Interface mutations in a nanobody modelled against a CATRA-associated small protein

The target was a CATRA-Associated Small Protein domain-containing protein from Streptomycetaceae. The sequence used, which may represent a single domain, was: MRRRAVNRLRALDDWLLSAEGWARVEEVLGELNEAVAAGSNDAIDKSLAGLQAMESANRARTLPGARKTPIPADRREQRNVLVGRLTLDLNGPDGPRDQRGTHPATD

Its site lay mainly along a helical stretch from E77 to N91, together with the following loop and a helical segment near the N terminus.

The binder was a 117-residue nanobody with the starting sequence: EVQLVESGGGLVQPGGSLTLSCAASGFTISGFDMAWYRQAPGKKRELVAMITSSGNTLYMKSVKGRFTISRDNAKNSVYLQMNSLRAEDTAVYYCAAVNLPTFESYWGQGTLVTVSS

A model of the two together, with the target as the first chain:
Amino acid sequence: MRRRAVNRLRALDDWLLSAEGWARVEEVLGELNEAVAAGSNDAIDKSLAGLQAMESANRARTLPGARKTPIPADRREQRNVLVGRLTLDLNGPDGPRDQRGTHPATD
Amino acid sequence: EVQLVESGGGLVQPGGSLTLSCAASGFTISGFDMAWYRQAPGKKRELVAMITSSGNTLYMKSVKGRFTISRDNAKNSVYLQMNSLRAEDTAVYYCAAVNLPTFESYWGQGTLVTVSS
């Protein structure tokens, strides 16, 4: 779940969107941040599906004359906060370990 | 050796304030995003606040307006100013670092904050 979210968010580096497209990305990133904060797998899945749908639609939907750009700095920063949060959540010190009594140096 | 060492935890009354500090060694925080997490007894560890390498911040909803994360790259340190403390803020607070290009991440050992009358 969170690893898939990280991979999807990193893919934004490869996107070219109009200003309207990036505004929509901002909204979806805000929703994803709230879904992660709530610990809701369903809400996370909805937000990721929304991002995937935007990838498909926005690559094909720019009107003539509309300028496409790589991810703007403010959207990149917003994305980076989410990636950092999700990465730290995955790499936390209390990962799944069955550890008792004797403390092996396995991790 | 990479280390993150938290300090400043302790016992404080409801409504009180506390400043947590995190000193990094073995790496330079300037390229890292820094975060404070907390873990209350019987609960999962949760993000409290994050500050990016460029200085942008994120807060969990329940602490927004009460807590302030900051960084001092020259001192290789990050701070959490906690105001208007509540009993539900009682937890072990952890400093964390993540480098986005590499996914390299580090965690501190934690400092206990107890909010109790």

Residues were numbered sequentially along each chain, without an antibody numbering scheme. All structures and binding outcomes were computational predictions, and none was measured. Each design added one mutation to the best design so far, termed the reference, which was initially the starting nanobody.

The first design, A96L in the binder's CDR3, was predicted to bind more weakly than the reference. The alanine had rested against target L88, whereas the leucine variant could not be placed reliably on the target. Its contacts were therefore unknown, but the larger side chain probably took up room needed by L88.

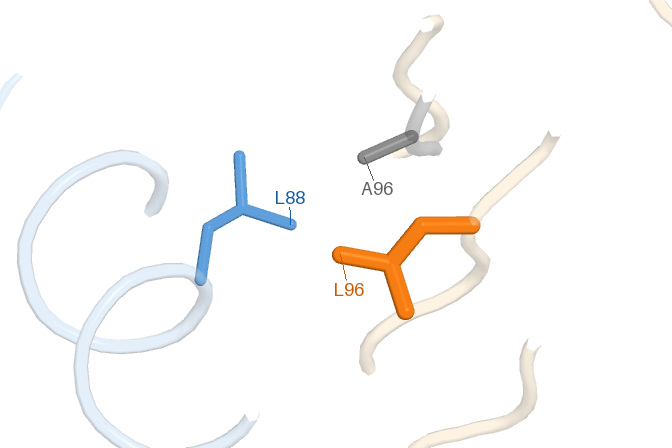
A96L is shown beside target L88, with the old side chain in gray, the new one in orange and the target in blue. Each close-up shows one of several predicted models, with close polar atoms joined by dashes; the text follows the consensus of the predictions, so the two can differ.

Next to the reference, the CDR2 variant N56D bound worse in the prediction. The asparagine had lain against target E77, and with aspartate no dependable complex emerged. Since the two side chains are nearly equal in size, repulsion between the new negative charge and the glutamate was the likely cause.

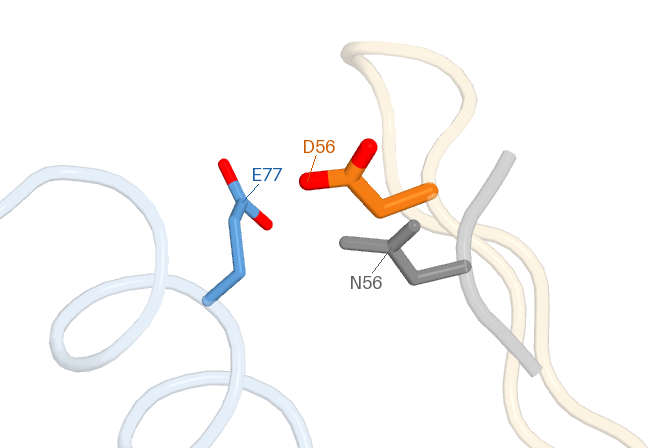
N56D is shown with target E77.

Under T52Y, also in CDR2, the predicted affinity fell. The threonine had both touched target E77 and hydrogen-bonded to it, while the position of the tyrosine variant on the target remained uncertain. Tyrosine carries its hydroxyl at the far end of a bulky ring, where it presumably could not replace that of the compact threonine.

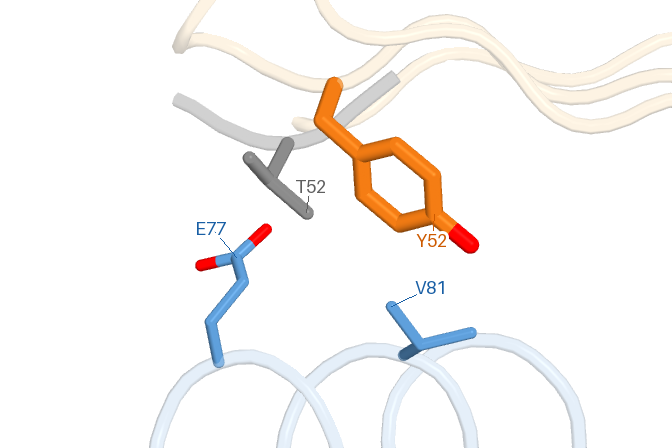
T52Y is shown with target E77 and V81.

Checked in silico, T28S in CDR1 made little difference and was not retained. Neither residue contacted the target consistently, so the threonine methyl group appeared dispensable. Binder M50 lost its contact with target G84 at no evident cost.

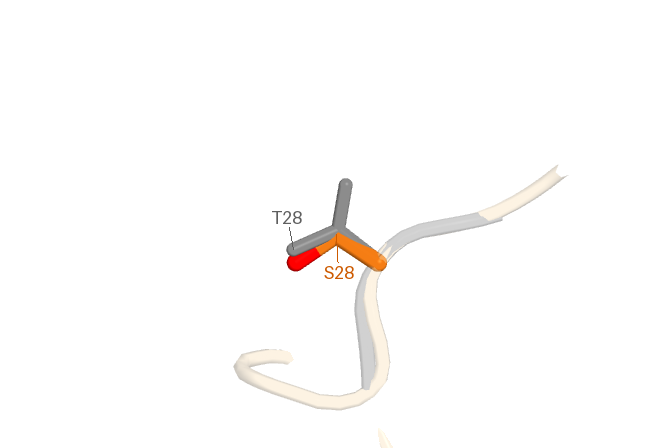
T28S is shown with the old binder laid onto the new pose and no target residue near enough to draw.

The CDR1 mutation D33Y greatly improved the predicted affinity, and this design became the reference. The aspartate had only grazed target N80, whereas the tyrosine settled against both N80 and V81. Elsewhere, binder W107 gained packing against target N91, and binder M50 lost contact with target G84. The ring probably covered this uncharged patch of helix better than a short carboxylate, which is costly to remove from water.

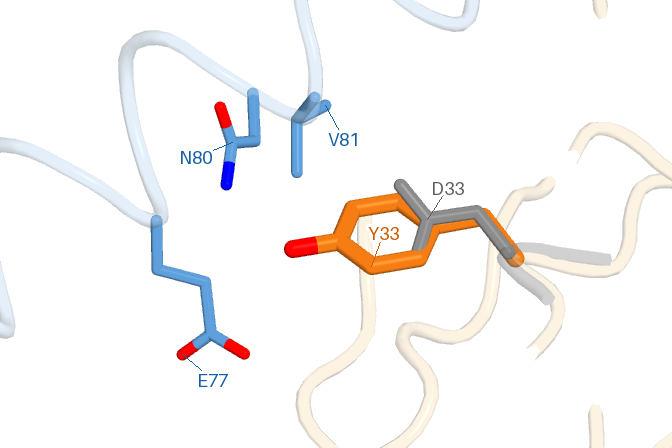
D33Y is shown with target E77, N80 and V81.

Against the new reference, the CDR3 variant V98Y was expected to bind less tightly. The valine had sat against target G84, T87 and L88. Tyrosine kept these contacts and reached V83 as well, but binder F103 lost its hold on target V6 and T87. The added bulk may have fitted against the helix only at the expense of the neighbouring part of the loop.

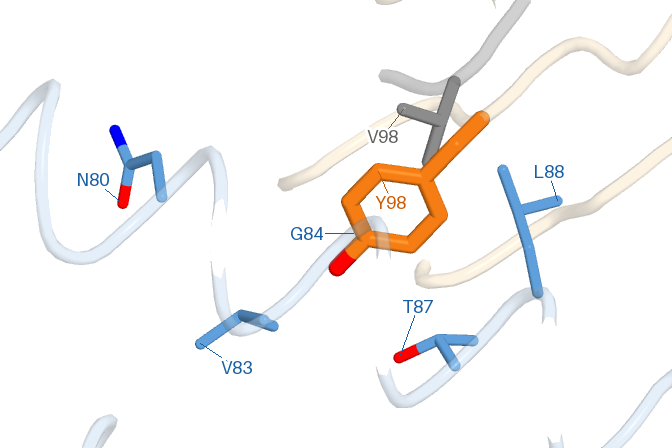
V98Y is shown with target N80, V83, G84, T87 and L88.

Beside the reference, the Y33T variant was predicted to bind far worse. Threonine made no stable contact in place of the ring's packing against target N80 and V81. The binder also shifted on the target, and its T52 and V98 ceased to pack against target E77 and G84, respectively. This suggested that the ring helped to seat the surrounding interface.

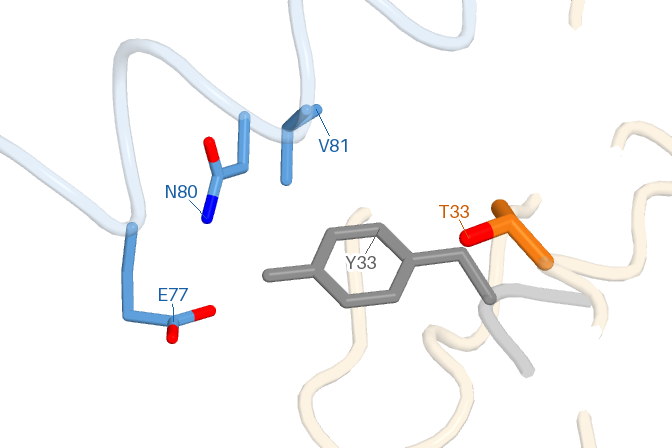
Y33T is shown with target E77, N80 and V81.

With F103E in CDR3, the computed affinity rose, and the mutation was carried forward alongside D33Y. The phenylalanine had lain against target V6, R10 and T87. Glutamate kept the T87 contact, formed salt bridges with target R3 and R10, and hydrogen-bonded through its backbone to target N91, although binder W107 stopped packing against that residue. Pairing the arginines with an opposite charge apparently suited this basic patch better than a hydrophobic ring did.

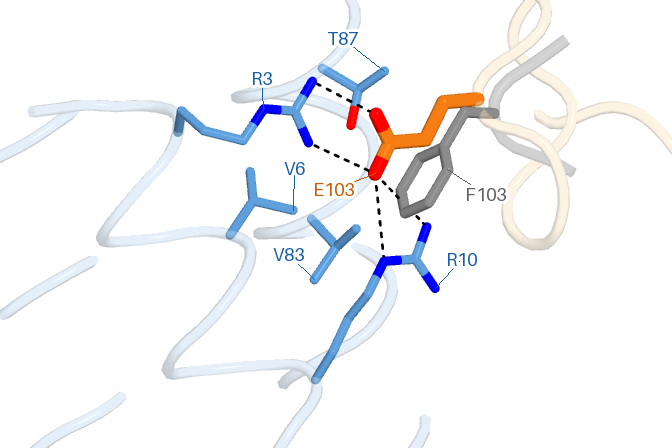
F103E is shown with target R3, V6, R10, V83 and T87.

When modelled, M50Y in CDR2 looked like a step down. The methionine had contacted target V81 and R85, whereas tyrosine contacted V81 and G84. A flexible methionine may have followed the aliphatic part of the arginine more closely than a rigid ring could.

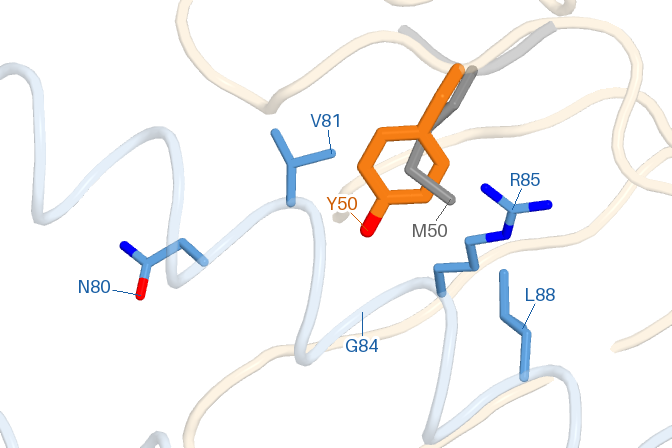
M50Y is shown with target N80, V81, G84, R85 and L88.

The CDR3 mutation P101A left the predicted affinity about where it was, and proline was kept. The proline had only brushed target R10, and alanine made no lasting contact. Neither that marginal contact nor proline's restraint on the backbone seemed to matter much.

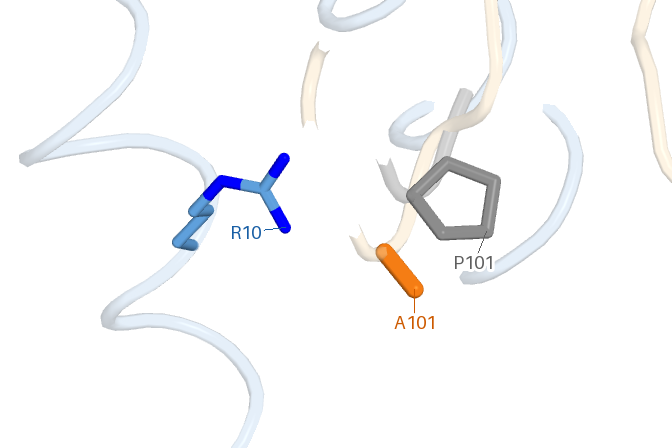
P101A is shown with target R10.

Relative to the reference, the CDR3 variant L100I was predicted to bind more tightly, and it became the reference in turn. The leucine had touched target N80, V83 and G84. Of these, isoleucine kept only N80, while preserving the backbone hydrogen bond to target R10. Binder E103 gained packing against R10 but lost its backbone bond to target N91, and binder R45 gained contact with target G92. The contacts at position 100 did not themselves explain the gain, although the β-branched side chain may have favored a better loop shape.

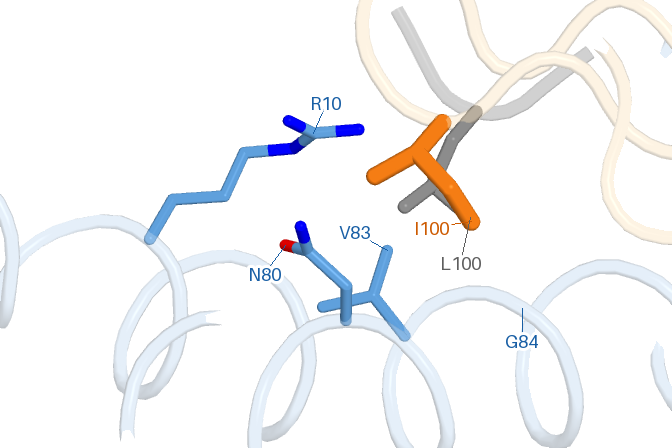
L100I is shown with target R10, N80, V83 and G84.

Next to this reference, the I100S variant bound worse in the model. Serine retained the backbone bond to target R10 and the N80 contact, touched V83, and hydrogen-bonded to the target backbone at N80 and G84. Binder P101 also gained a backbone bond to R10. The added polar contacts presumably did not repay the loss of hydrophobic bulk, since such bonds largely replace ones already made with water.

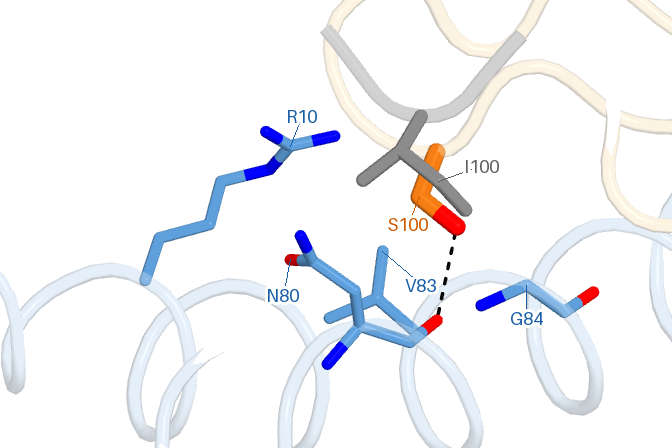
I100S is shown with target R10, N80, V83 and G84.

Under Y33A, the predicted affinity moved downward. Alanine did not maintain the ring's contacts with target N80 and V81, and binder T52 and N56 lost interactions with target E77. Binder I100 gained contact with target V83 and G84, but this evidently did not make up for the missing ring and the loosened CDR2.

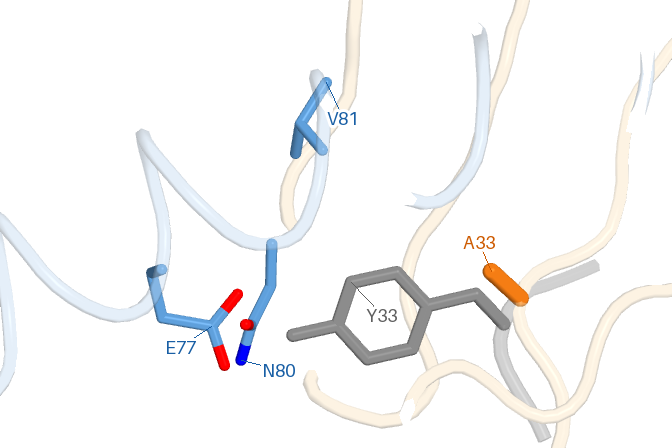
Y33A is shown with target E77, N80 and V81.

Assessed computationally, Y33R appeared to weaken binding. Arginine exchanged the packing against target N80 and V81 for a salt bridge with target E77. Although binder I100 and W107 gained contacts, the hydrogen bonds from binder T52 to target E77 and from binder Y37 to target D89 disappeared, as did the contact of binder R45 with target G92. The charge pair seemed a poor trade for the ring, perhaps partly because it competed with CDR2 for the same glutamate.

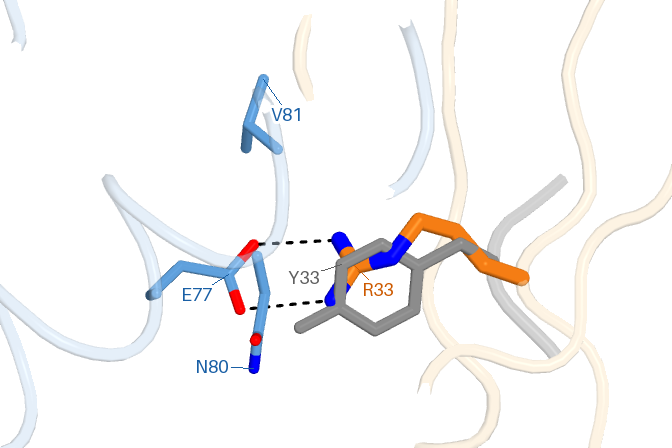
Y33R is shown with target E77, N80 and V81.

The mutation Y33F left the expected affinity essentially unchanged, so tyrosine stayed in the reference. Phenylalanine lay against target N80 and V81 just as tyrosine had, although binder E103 lost its packing against target R10. Because the two residues differ only by a hydroxyl, the comparison pointed to the ring as the useful feature.

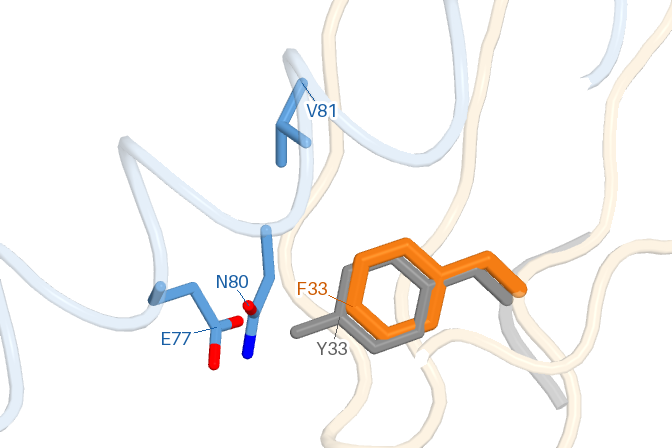
Y33F is shown with target E77, N80 and V81.

The CDR3 variant E104N and the reference were predicted to bind about equally, and the mutation was not kept. Neither side chain engaged the target persistently. Unlike the adjacent binder E103, this glutamate had no regular charged partner, which probably explained why its charge could be spared.

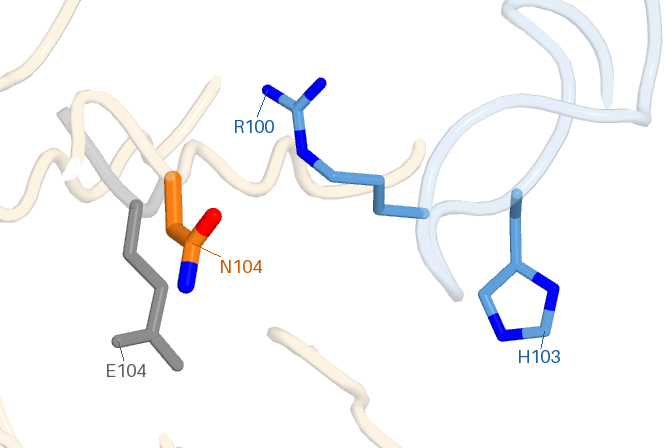
Binder mutation E104N is shown with target R100 and H103.

Compared with the reference, the Y33N variant was computed to bind less well. Asparagine made only glancing contact with target N80 and none with V81, while binder I100 gained contact with target V83. A small amide apparently could not supply the broad surface of the ring.

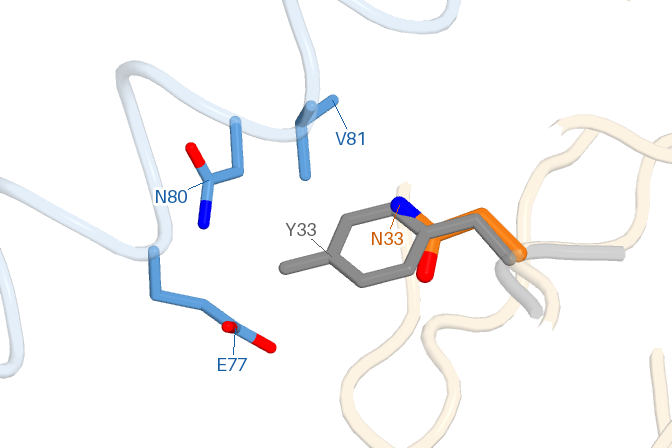
Y33N is shown with target E77, N80 and V81.

With I100Q, the modelled affinity declined. Glutamine kept the backbone bond to target R10 and the N80 contact, adding a hydrogen bond to N80 and contact with V83. Binder K61 gained a salt bridge with target E34, while binder E103 lost its packing against R10. As with serine, a polar side chain made more contacts yet seemed to suit the position less well than isoleucine.

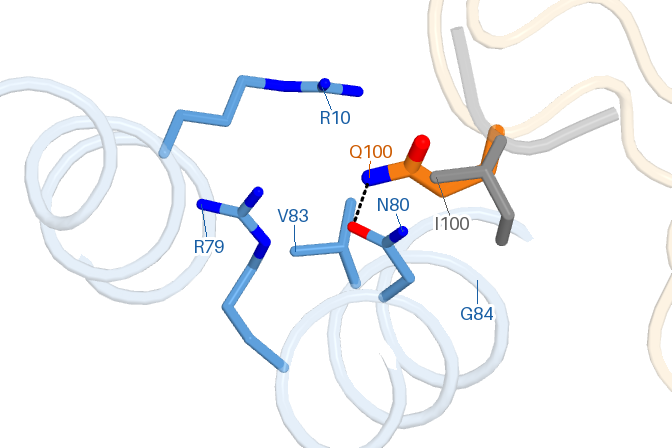
I100Q is shown with target R10, R79, N80, V83 and G84.

Examined in silico, Y33L looked like a loss in binding. Where tyrosine had packed against target N80 and V81, leucine merely skimmed these residues and G84. Binder M50 moved from target V81 to G84, binder L58 and I100 picked up contacts, and binder N56 stopped packing against target E77. Hydrophobicity alone thus appeared insufficient without a flat aromatic face.

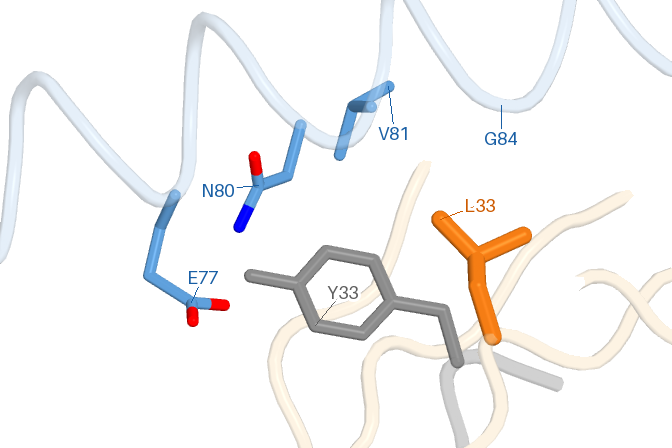
Y33L is shown with target E77, N80, V81 and G84.

The best design overall was D33Y/L100I/F103E, which had a confidently modelled interface and was predicted to bind far better than the starting nanobody. Its sequence was: EVQLVESGGGLVQPGGSLTLSCAASGFTISGFYMAWYRQAPGKKRELVAMITSSGNTLYMKSVKGRFTISRDNAKNSVYLQMNSLRAEDTAVYYCAAVNIPTEESYWGQGTLVTVSS

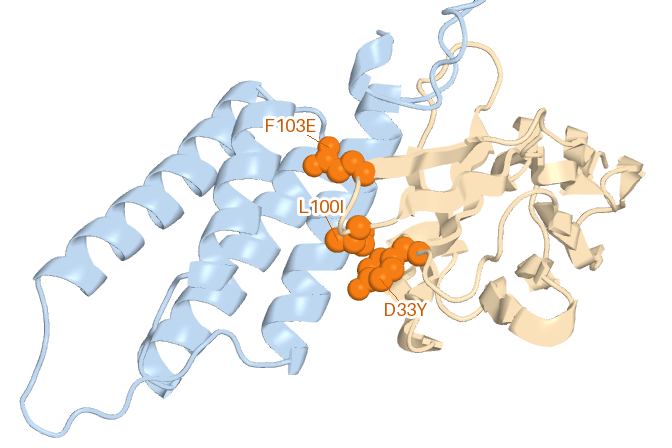
The whole final complex is shown with the target in pale blue, the binder in pale orange and the side chains that differ from the start as orange spheres.

Taken together, the predictions favored a binder with an aromatic ring at position 33, either tyrosine or phenylalanine, against target N80 and V81. They favored glutamate at binder position 103 to pair with target R3 and R10, and isoleucine at 100 over leucine, serine or glutamine. Around these, the small, neutral, polar binder residues T52, S54 and N56 hydrogen-bonded to target E77, the flexible M50 spanned target V81 and R85, and the compact A96 and V98 met target L88. Binder Y37, R45, L47, S105 and W107 covered the target from R85 to P93, but like S54 they were never varied, so their preferences remained untested.

The predictions disfavored the bulkier replacements tried at binder positions 50, 52, 96 and 98, a negative charge at 56 beside target E77, and every non-aromatic residue tried at 33. Mutations at binder positions 28, 101 and 104 made little difference. Added hydrogen bonds or salt bridges did not by themselves raise predicted affinity, which appeared to depend on matching the shape and charge of each side chain to the patch of target it faced.